The target is holo-[acyl-carrier-protein] synthase from a Nitrospirota bacterium.

Target sequence: MILGVGVDIVSNQRIEEAVQTFDAFLERIYTKDEIAYCYKRAKPYPSLAARFAAKEAMIKAIPSCEAIPMTEIEVVVEDNGQPSIQPGKTLKEELDKAGATAVHLSISHEKSYSVAYIVIEKTG

Starting nanobody, numbered sequentially along the chain: QVQLVESGGGLVQAGGSLRLSCAASGRISDGYSIGWFRQAPGKEREFVAVVNRNGGNTDYAHSVKGRFTISRDNAKNTVYLQMNSLKPEDTAVYYCAVFFGPYILYDALYWGQGTQVTVSS

Modelled complex:
Amino acid sequence: MILGVGVDIVSNQRIEEAVQTFDAFLERIYTKDEIAYCYKRAKPYPSLAARFAAKEAMIKAIPSCEAIPMTEIEVVVEDNGQPSIQPGKTLKEELDKAGATAVHLSISHEKSYSVAYIVIEKTG
Amino acid sequence: QVQLVESGGGLVQAGGSLRLSCAASGRISDGYSIGWFRQAPGKEREFVAVVNRNGGNTDYAHSVKGRFTISRDNAKNTVYLQMNSLKPEDTAVYYCAVFFGPYILYDALYWGQGTQVTVSS
């Protein structure tokens, strides 16, 4: 059973501008591991934008999560290169409360934008 | 629908202070961010300050940091911009805007009509 779906699209340039404009933007939104991963690239902004979109898509999929710090919605990259959500403690509690058994993430990029899609399931 | 009305603008001498208010006609939930922007003649609209969603962190443009303070009173559906140590370069029409999500990464849901601030030397 699908508990929720969320999609978000984010401008790569607006992320770049936010990083430059807001001193605490990176540490408020991203985990240390996410920052390290994104900054291995010469241009980190598409990867940062994709992760921002994933976090917002997660909130849209379960609106009760909108109060949760964005760092709780951590995007990790598996050995096979596929992204997934690694929930922090508070997000895990909200997912368990909702009866969620799986969170699926898909990310796509193009030159100017990044998009993320979340599907949340209830079943084993 | 929410309507935003700015007030508190006016003429002030350099070094002076003004407090702008942005009153909303309806309830704005804690899930929205609220920001102030300004536009001087012949220039593009620029970011000034934001109070992020959920009563969260505040952020400022570098040019106003330390001089301006944004605050939010949810009981009154009002956002304030306290502007101290005003400079002639702060002269602009000031707008408030409401955004879904944190920061100004999306198009605004609602804009106010603006209030003029003029700082004379």

All structures and outcomes here are computed predictions, with no experimental confirmation.

## Design 1

In the binder, Gly31 grazes target Glu66, Arg53 forms a salt bridge with target Glu56, and Pro102 rests on target Phe52. Binder Tyr103 lies against target Phe22, Phe25 and Ile29 and hydrogen-bonds to Arg28. Is G31P+R53F+P102E+Y103L predicted to bind better or worse than the start?

Worse; predicted binding drops, and the starting nanobody remains the current lead. No reliable pose emerges. Shrinking the tyrosine or placing a charge beside target Phe52 could be costly, but these mutations cannot be separated.

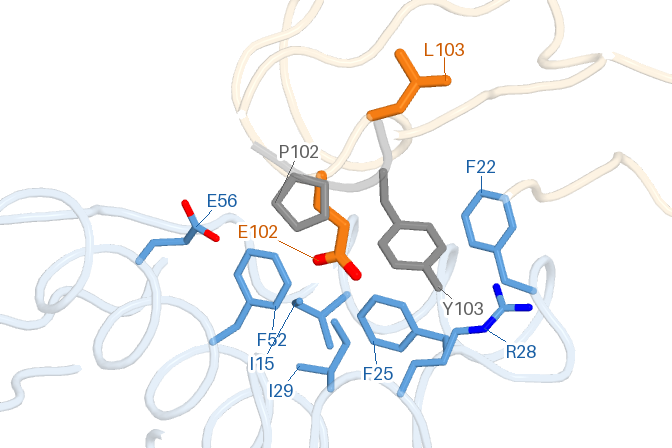
Y103L and P102E are overlaid near target Phe22, Phe25 and Phe52, with old side chains gray, new ones orange and target residues blue. These views use one predicted model apiece and draw its polar contacts as dashes; the text counts only contacts that most of the models share.

## Design 2

Binder Asp30 has no steady contact, and Ile104 touches target Phe22. Binder Leu105 sits against target Arg14, Ile15, Phe25 and Phe52, its backbone hydrogen-bonding to Arg14. After D30Y+I104L+L105I, does predicted binding go down?

No, it is predicted to go up, and this becomes the current lead. Tyr30 brushes target Glu66, Leu104 still meets target Phe22, and Ile105 keeps the old contacts except the packing against target Arg14. A better hydrophobic fit is possible, though such similar contacts explain little.

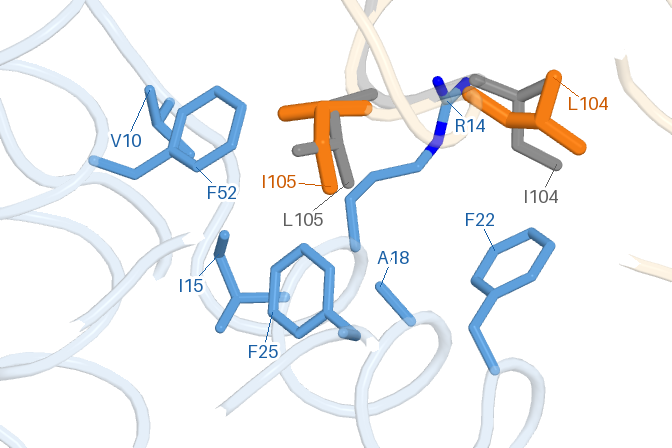
L105I and I104L are shown with target Arg14, Ile15, Phe22, Phe25 and Phe52.

## Design 3

Binder Arg53 pairs with target Glu56, Asn54 hydrogen-bonds to the backbone of target Glu66, and Asn57 leans on target Arg28. Binder Tyr103 contacts target Phe22, Phe25, Arg28 and Ile29. Does R53K+N54S+N57T+Y103K lose predicted affinity?

Yes, a great deal of predicted affinity is lost, and the mutations are dropped. The binder cannot be placed with confidence. A charged lysine among the hydrophobic neighbours of position 103 is a plausible cause, though not an isolated one.

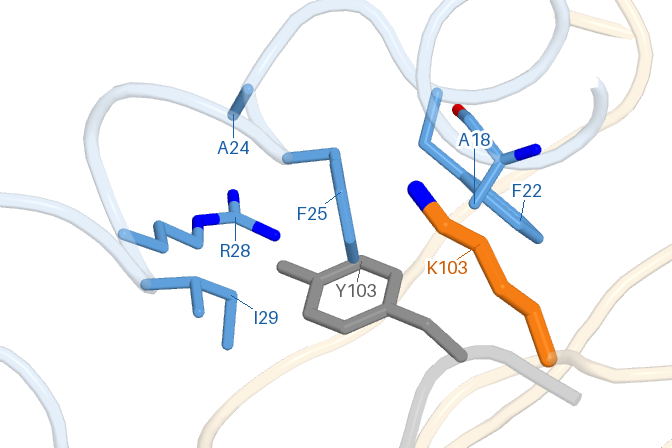
Y103K is overlaid near target Phe22, Phe25, Arg28 and Ile29.

## Design 4

Binder Ser29 has no stable contact, the Gly31 backbone hydrogen-bonds to target Glu66, and Phe100 lies against target Lys60. Does modelled binding drop with S29P+G31R+F100R?

No, it holds about steady in the prediction, so the current lead stays. The new residues only skim the target. Binder Tyr30 engages target Glu66 more closely and Tyr103 settles against target Arg28, while salt bridges to target Glu56 and Asp23 and a contact with Thr21 disappear. Gains and losses may cancel.

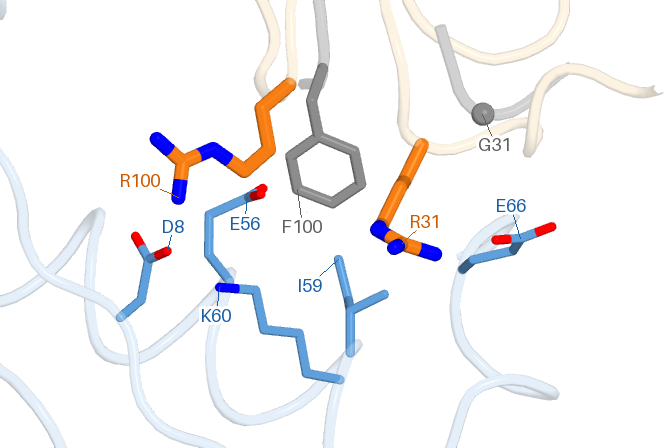
G31R and F100R are shown with target Glu56, Ile59, Lys60 and Glu66.

## Design 5

Binder Gly31 and Phe100 touch target Glu66 and Lys60 respectively, while Gly101 has no steady partner. Binder Tyr106 lies against target Asp8 and Phe52, hydrogen-bonding to Asp8 and, through its backbone, to Arg14. Is G31R+F100R+G101R+Y106G expected to bind better or worse than the current lead?

Better; predicted binding improves, and all four mutations carry forward. Arg101 forms a salt bridge with target Asp8, hydrogen-bonds to the backbone of Ile9 and rests on Phe52. Binder Arg31 meets target Glu66, Gly106 grazes target Arg14, and Arg100 has no stable contact. Arg101 seems to inherit the tyrosine's role with a charge that complements the aspartate, perhaps using room freed by Gly106.

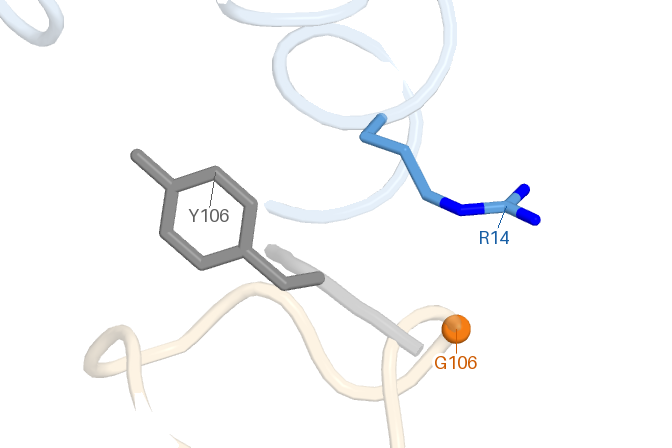
Y106G is overlaid beside target Arg14.

## Design 6

Binder Ser33 makes no lasting contact, and Asn57 leans on target Arg28. After S33A+N57I, does computed binding go down?

Yes, it is predicted to go down, and neither mutation is kept. Ile57 still touches target Arg28, but binder Tyr103 loses its hydrogen bond to that arginine. A polar neighbour may suit the arginine better, although S33A could also contribute.

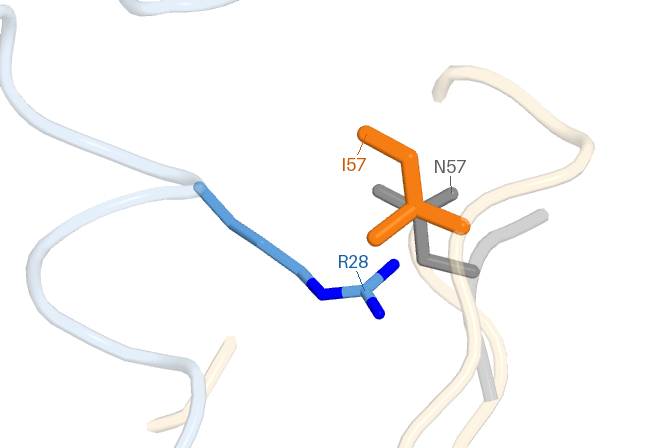
N57I is shown beside target Arg28.

## Design 7

Binder Asn54 lightly touches the target from Glu66 to Met70, Asn57 rests on target Arg28, and Ser33 has no steady partner. Does S33A+N54G+N57I lose predicted affinity?

Yes, predicted affinity is lost, and the current lead stands. Ala33 and Gly54 make no stable contact, and Ile57 only grazes target Arg28. Binder Arg31 gains contact with target Ile59, but binder Asp59 loses its salt bridge to target Arg28. Both designs containing S33A+N57I disturb polar contacts at this arginine, which points toward that pair.

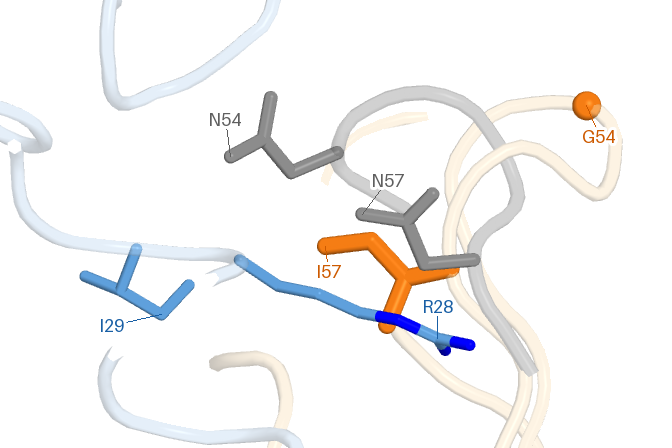
N54G and N57I are overlaid near target Arg28 and Ile29.

## Design 8

Binder Arg53 pairs with target Glu56. Target Arg28 hydrogen-bonds to the backbone of binder Thr58 and forms a salt bridge with binder Asp59, which also touches target Phe22. Binder Leu104 sits against target Arg14 and Phe52. Does modelled binding drop with R53K+T58D+D59E+L104F?

Yes, it drops sharply in the prediction, and the design is set aside. Without a dependable pose, the cause is unclear. Phenylalanine may crowd position 104, or aspartate may unsettle the backbone at 58.

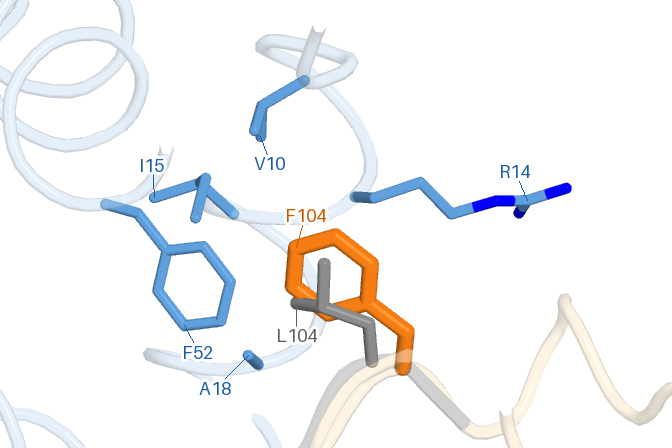
L104F is shown with target Arg14, Ile15 and Phe52.

## Design 9

Binder Pro102 rests on target Phe52, and Ile105 on target Phe22. Is P102S+I105L predicted to bind better or worse than the current lead?

Far worse; predicted binding falls steeply, and neither mutation stays. The binder's placement becomes uncertain. Leu105 was tolerated in the starting nanobody, so suspicion leans toward losing the proline, whose ring may hold the CDR3 loop in shape.

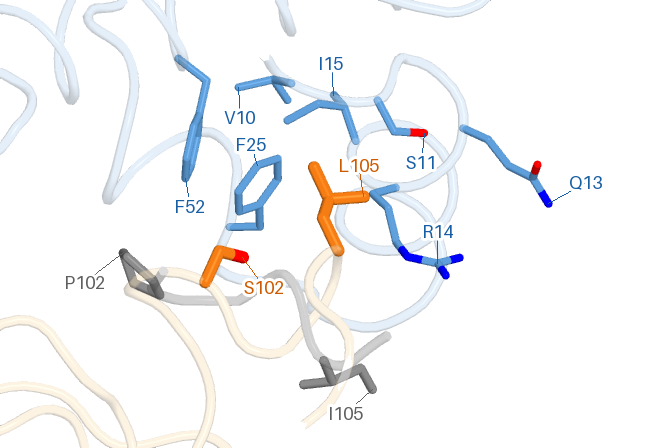
I105L and P102S are overlaid near target Arg14, Ile15, Phe25 and Phe52.

## Design 10

Binder Arg53 and Asp107 form salt bridges with target Glu56 and Arg14 respectively, while binder Ser29 and Phe99 lack steady contacts. After S29P+R53W+F99I+D107E, does predicted binding go down?

No, it is predicted to rise instead, making this the current lead. Glu107 just brushes target Arg14, and the other new residues have no stable contact. Binder Arg31, however, now pairs with target Glu56 and lies against target Ile59. Removing Arg53 may let Arg31 take over the glutamate, though no single mutation can be credited.

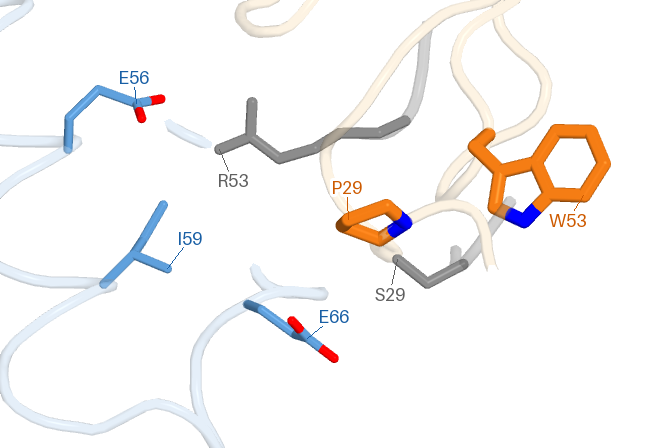
R53W and S29P are shown with target Glu56, Ile59 and Glu66.

## Design 11

Binder Ala108 has no lasting contact with the target. Does A108V lose predicted affinity?

No, predicted affinity is roughly preserved, and the current lead keeps its alanine. Valine finds no steady partner either, which probably explains why the extra bulk matters little.

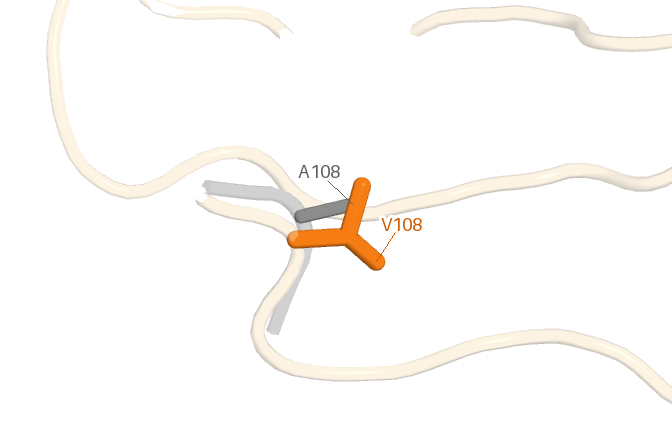
A108V is shown with no target residue near enough to draw.

## Design 12

The backbone of binder Thr58 hydrogen-bonds to target Arg28. Binder Arg101 engages target Asp8, Ile9, Phe52 and Glu56, while Tyr103 nestles against target Phe22, Phe25, Arg28 and Ile29. Does computed binding drop with T58E+R101Y+Y103I?

Yes, the predicted drop is large, and the current lead is unchanged. No trustworthy pose is available. Tyrosine cannot reproduce the salt bridge at 101, and isoleucine lacks the ring and hydroxyl at 103, so both anchors may be weakened together.

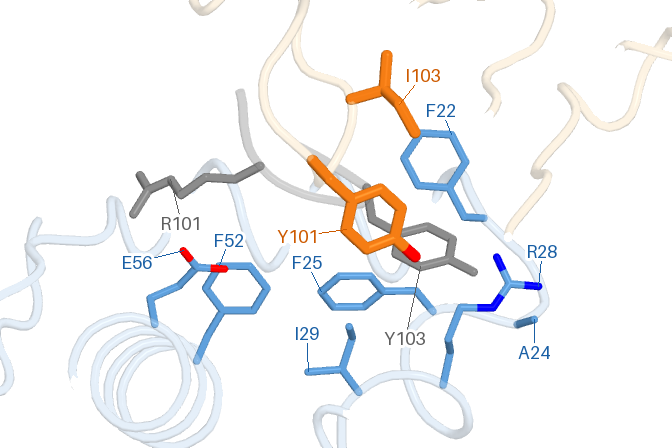
R101Y and Y103I are shown with target Phe22, Phe25, Arg28 and Phe52.

## Design 13

Binder Arg31 pairs with target Glu56 and touches Ile59 and Glu66, while binder Asn54 has no steady contact. The binder's Thr58 backbone and Tyr103 hydrogen-bond to target Arg28, with the tyrosine also covering its hydrophobic patch. Is R31L+N54S+T58V+Y103N expected to bind better or worse?

Much worse; predicted binding falls heavily, and the mutations are discarded. The pose is unresolved, but losing both the charge at 31 and the aromatic surface at 103 is a reasonable explanation.

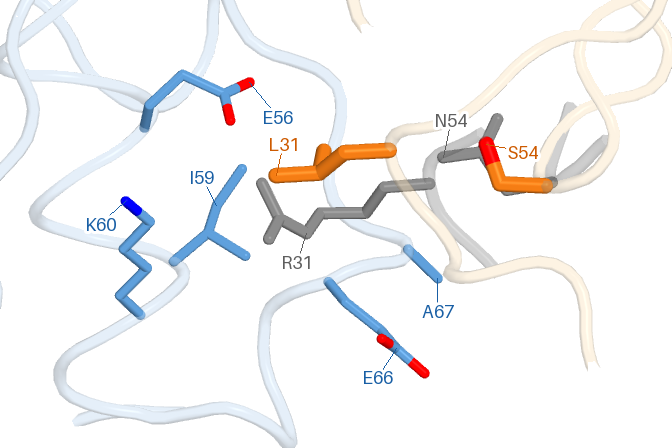
R31L and N54S are overlaid near target Glu56, Ile59 and Glu66.

## Design 14

Neither Tyr32 nor Asn54 of the binder touches the target steadily. After Y32K+N54G, does modelled binding go down?

No, it goes up in the prediction, and both mutations join the current lead. Neither new residue makes a stable contact, but binder Trp53 now reaches target Ile29, while Pro102 leaves target Phe52. A flexible glycine may help the adjacent tryptophan settle, although Lys32 could share the credit.

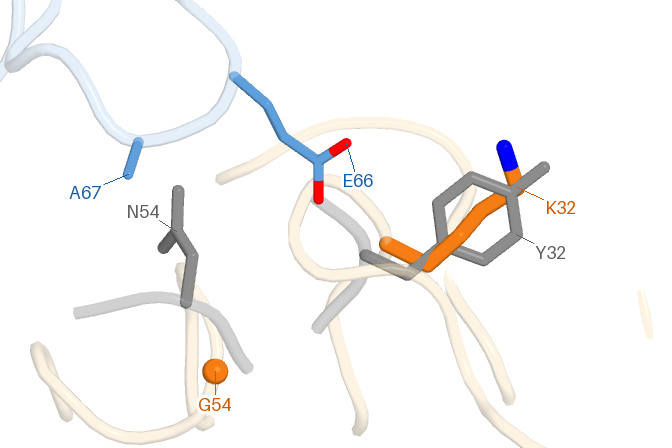
N54G and Y32K are shown with target Glu66 and Ala67.

## Design 15

Binder Asp59 rests against target Phe22. Does D59E lose predicted affinity?

No, it gains predicted affinity and is kept. Glu59 still touches target Phe22, and binder Trp53 adds contact with target Arg28. The longer side chain may allow a snugger local fit. D59E also appeared in design 8, so that loss probably reflects the accompanying mutations or the different background.

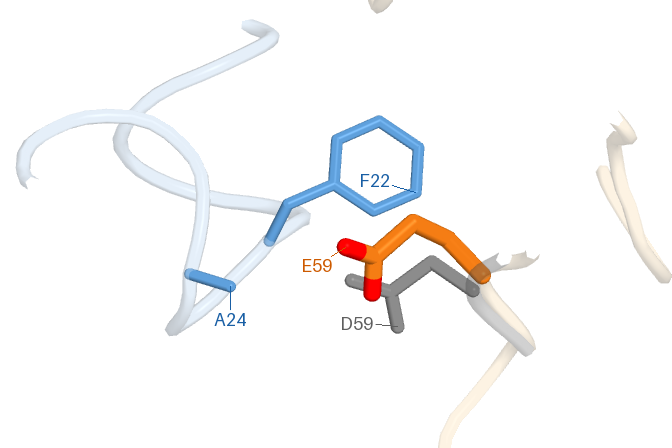
D59E is shown with target Phe22 and Ala24.

## What does this target want from a binder?

Design 15 is the best overall, with a confidently modelled interface and far better predicted binding than the start.

Its sequence: QVQLVESGGGLVQAGGSLRLSCAASGRIPYRKSIGWFRQAPGKEREFVAVVNWGGGNTEYAHSVKGRFTISRDNAKNTVYLQMNSLKPEDTAVYYCAVIRRPYLIGEALYWGQGTQVTVSS

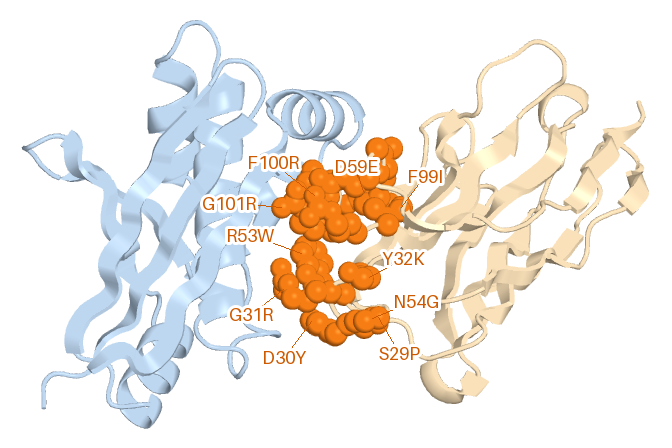
The whole final complex shows the target in pale blue and the binder in pale orange, with side chains that differ from the start as orange spheres.

The predictions favor hydrophobic cover for the target's phenylalanines. Binder Tyr103 spans target Phe22, Phe25, Arg28 and Ile29. Binder Phe47, Val50 and Ile105 also gather around target Phe22, where glutamate at binder position 59 outperforms aspartate, and Leu104 covers target Phe52.

They also favor long, positive side chains facing the target's acids: binder Arg101 for target Asp8, and binder Arg31 for target Glu56 and Glu66. Around target Arg28, the preferred combination is a broad Trp53, a flexible Gly54 and a polar Asn57 on the binder. Binder position 106 can be as small as glycine when Arg101 is present, since its backbone supplies the hydrogen bond to target Arg14.

The predictions argue against replacing binder Tyr103, as designs with leucine, lysine, isoleucine or asparagine there all fare worse. So do all designs that change Pro102, Thr58 or Asn57. Those mutations always come with others, so each warning rests on a recurring pattern rather than an isolated test.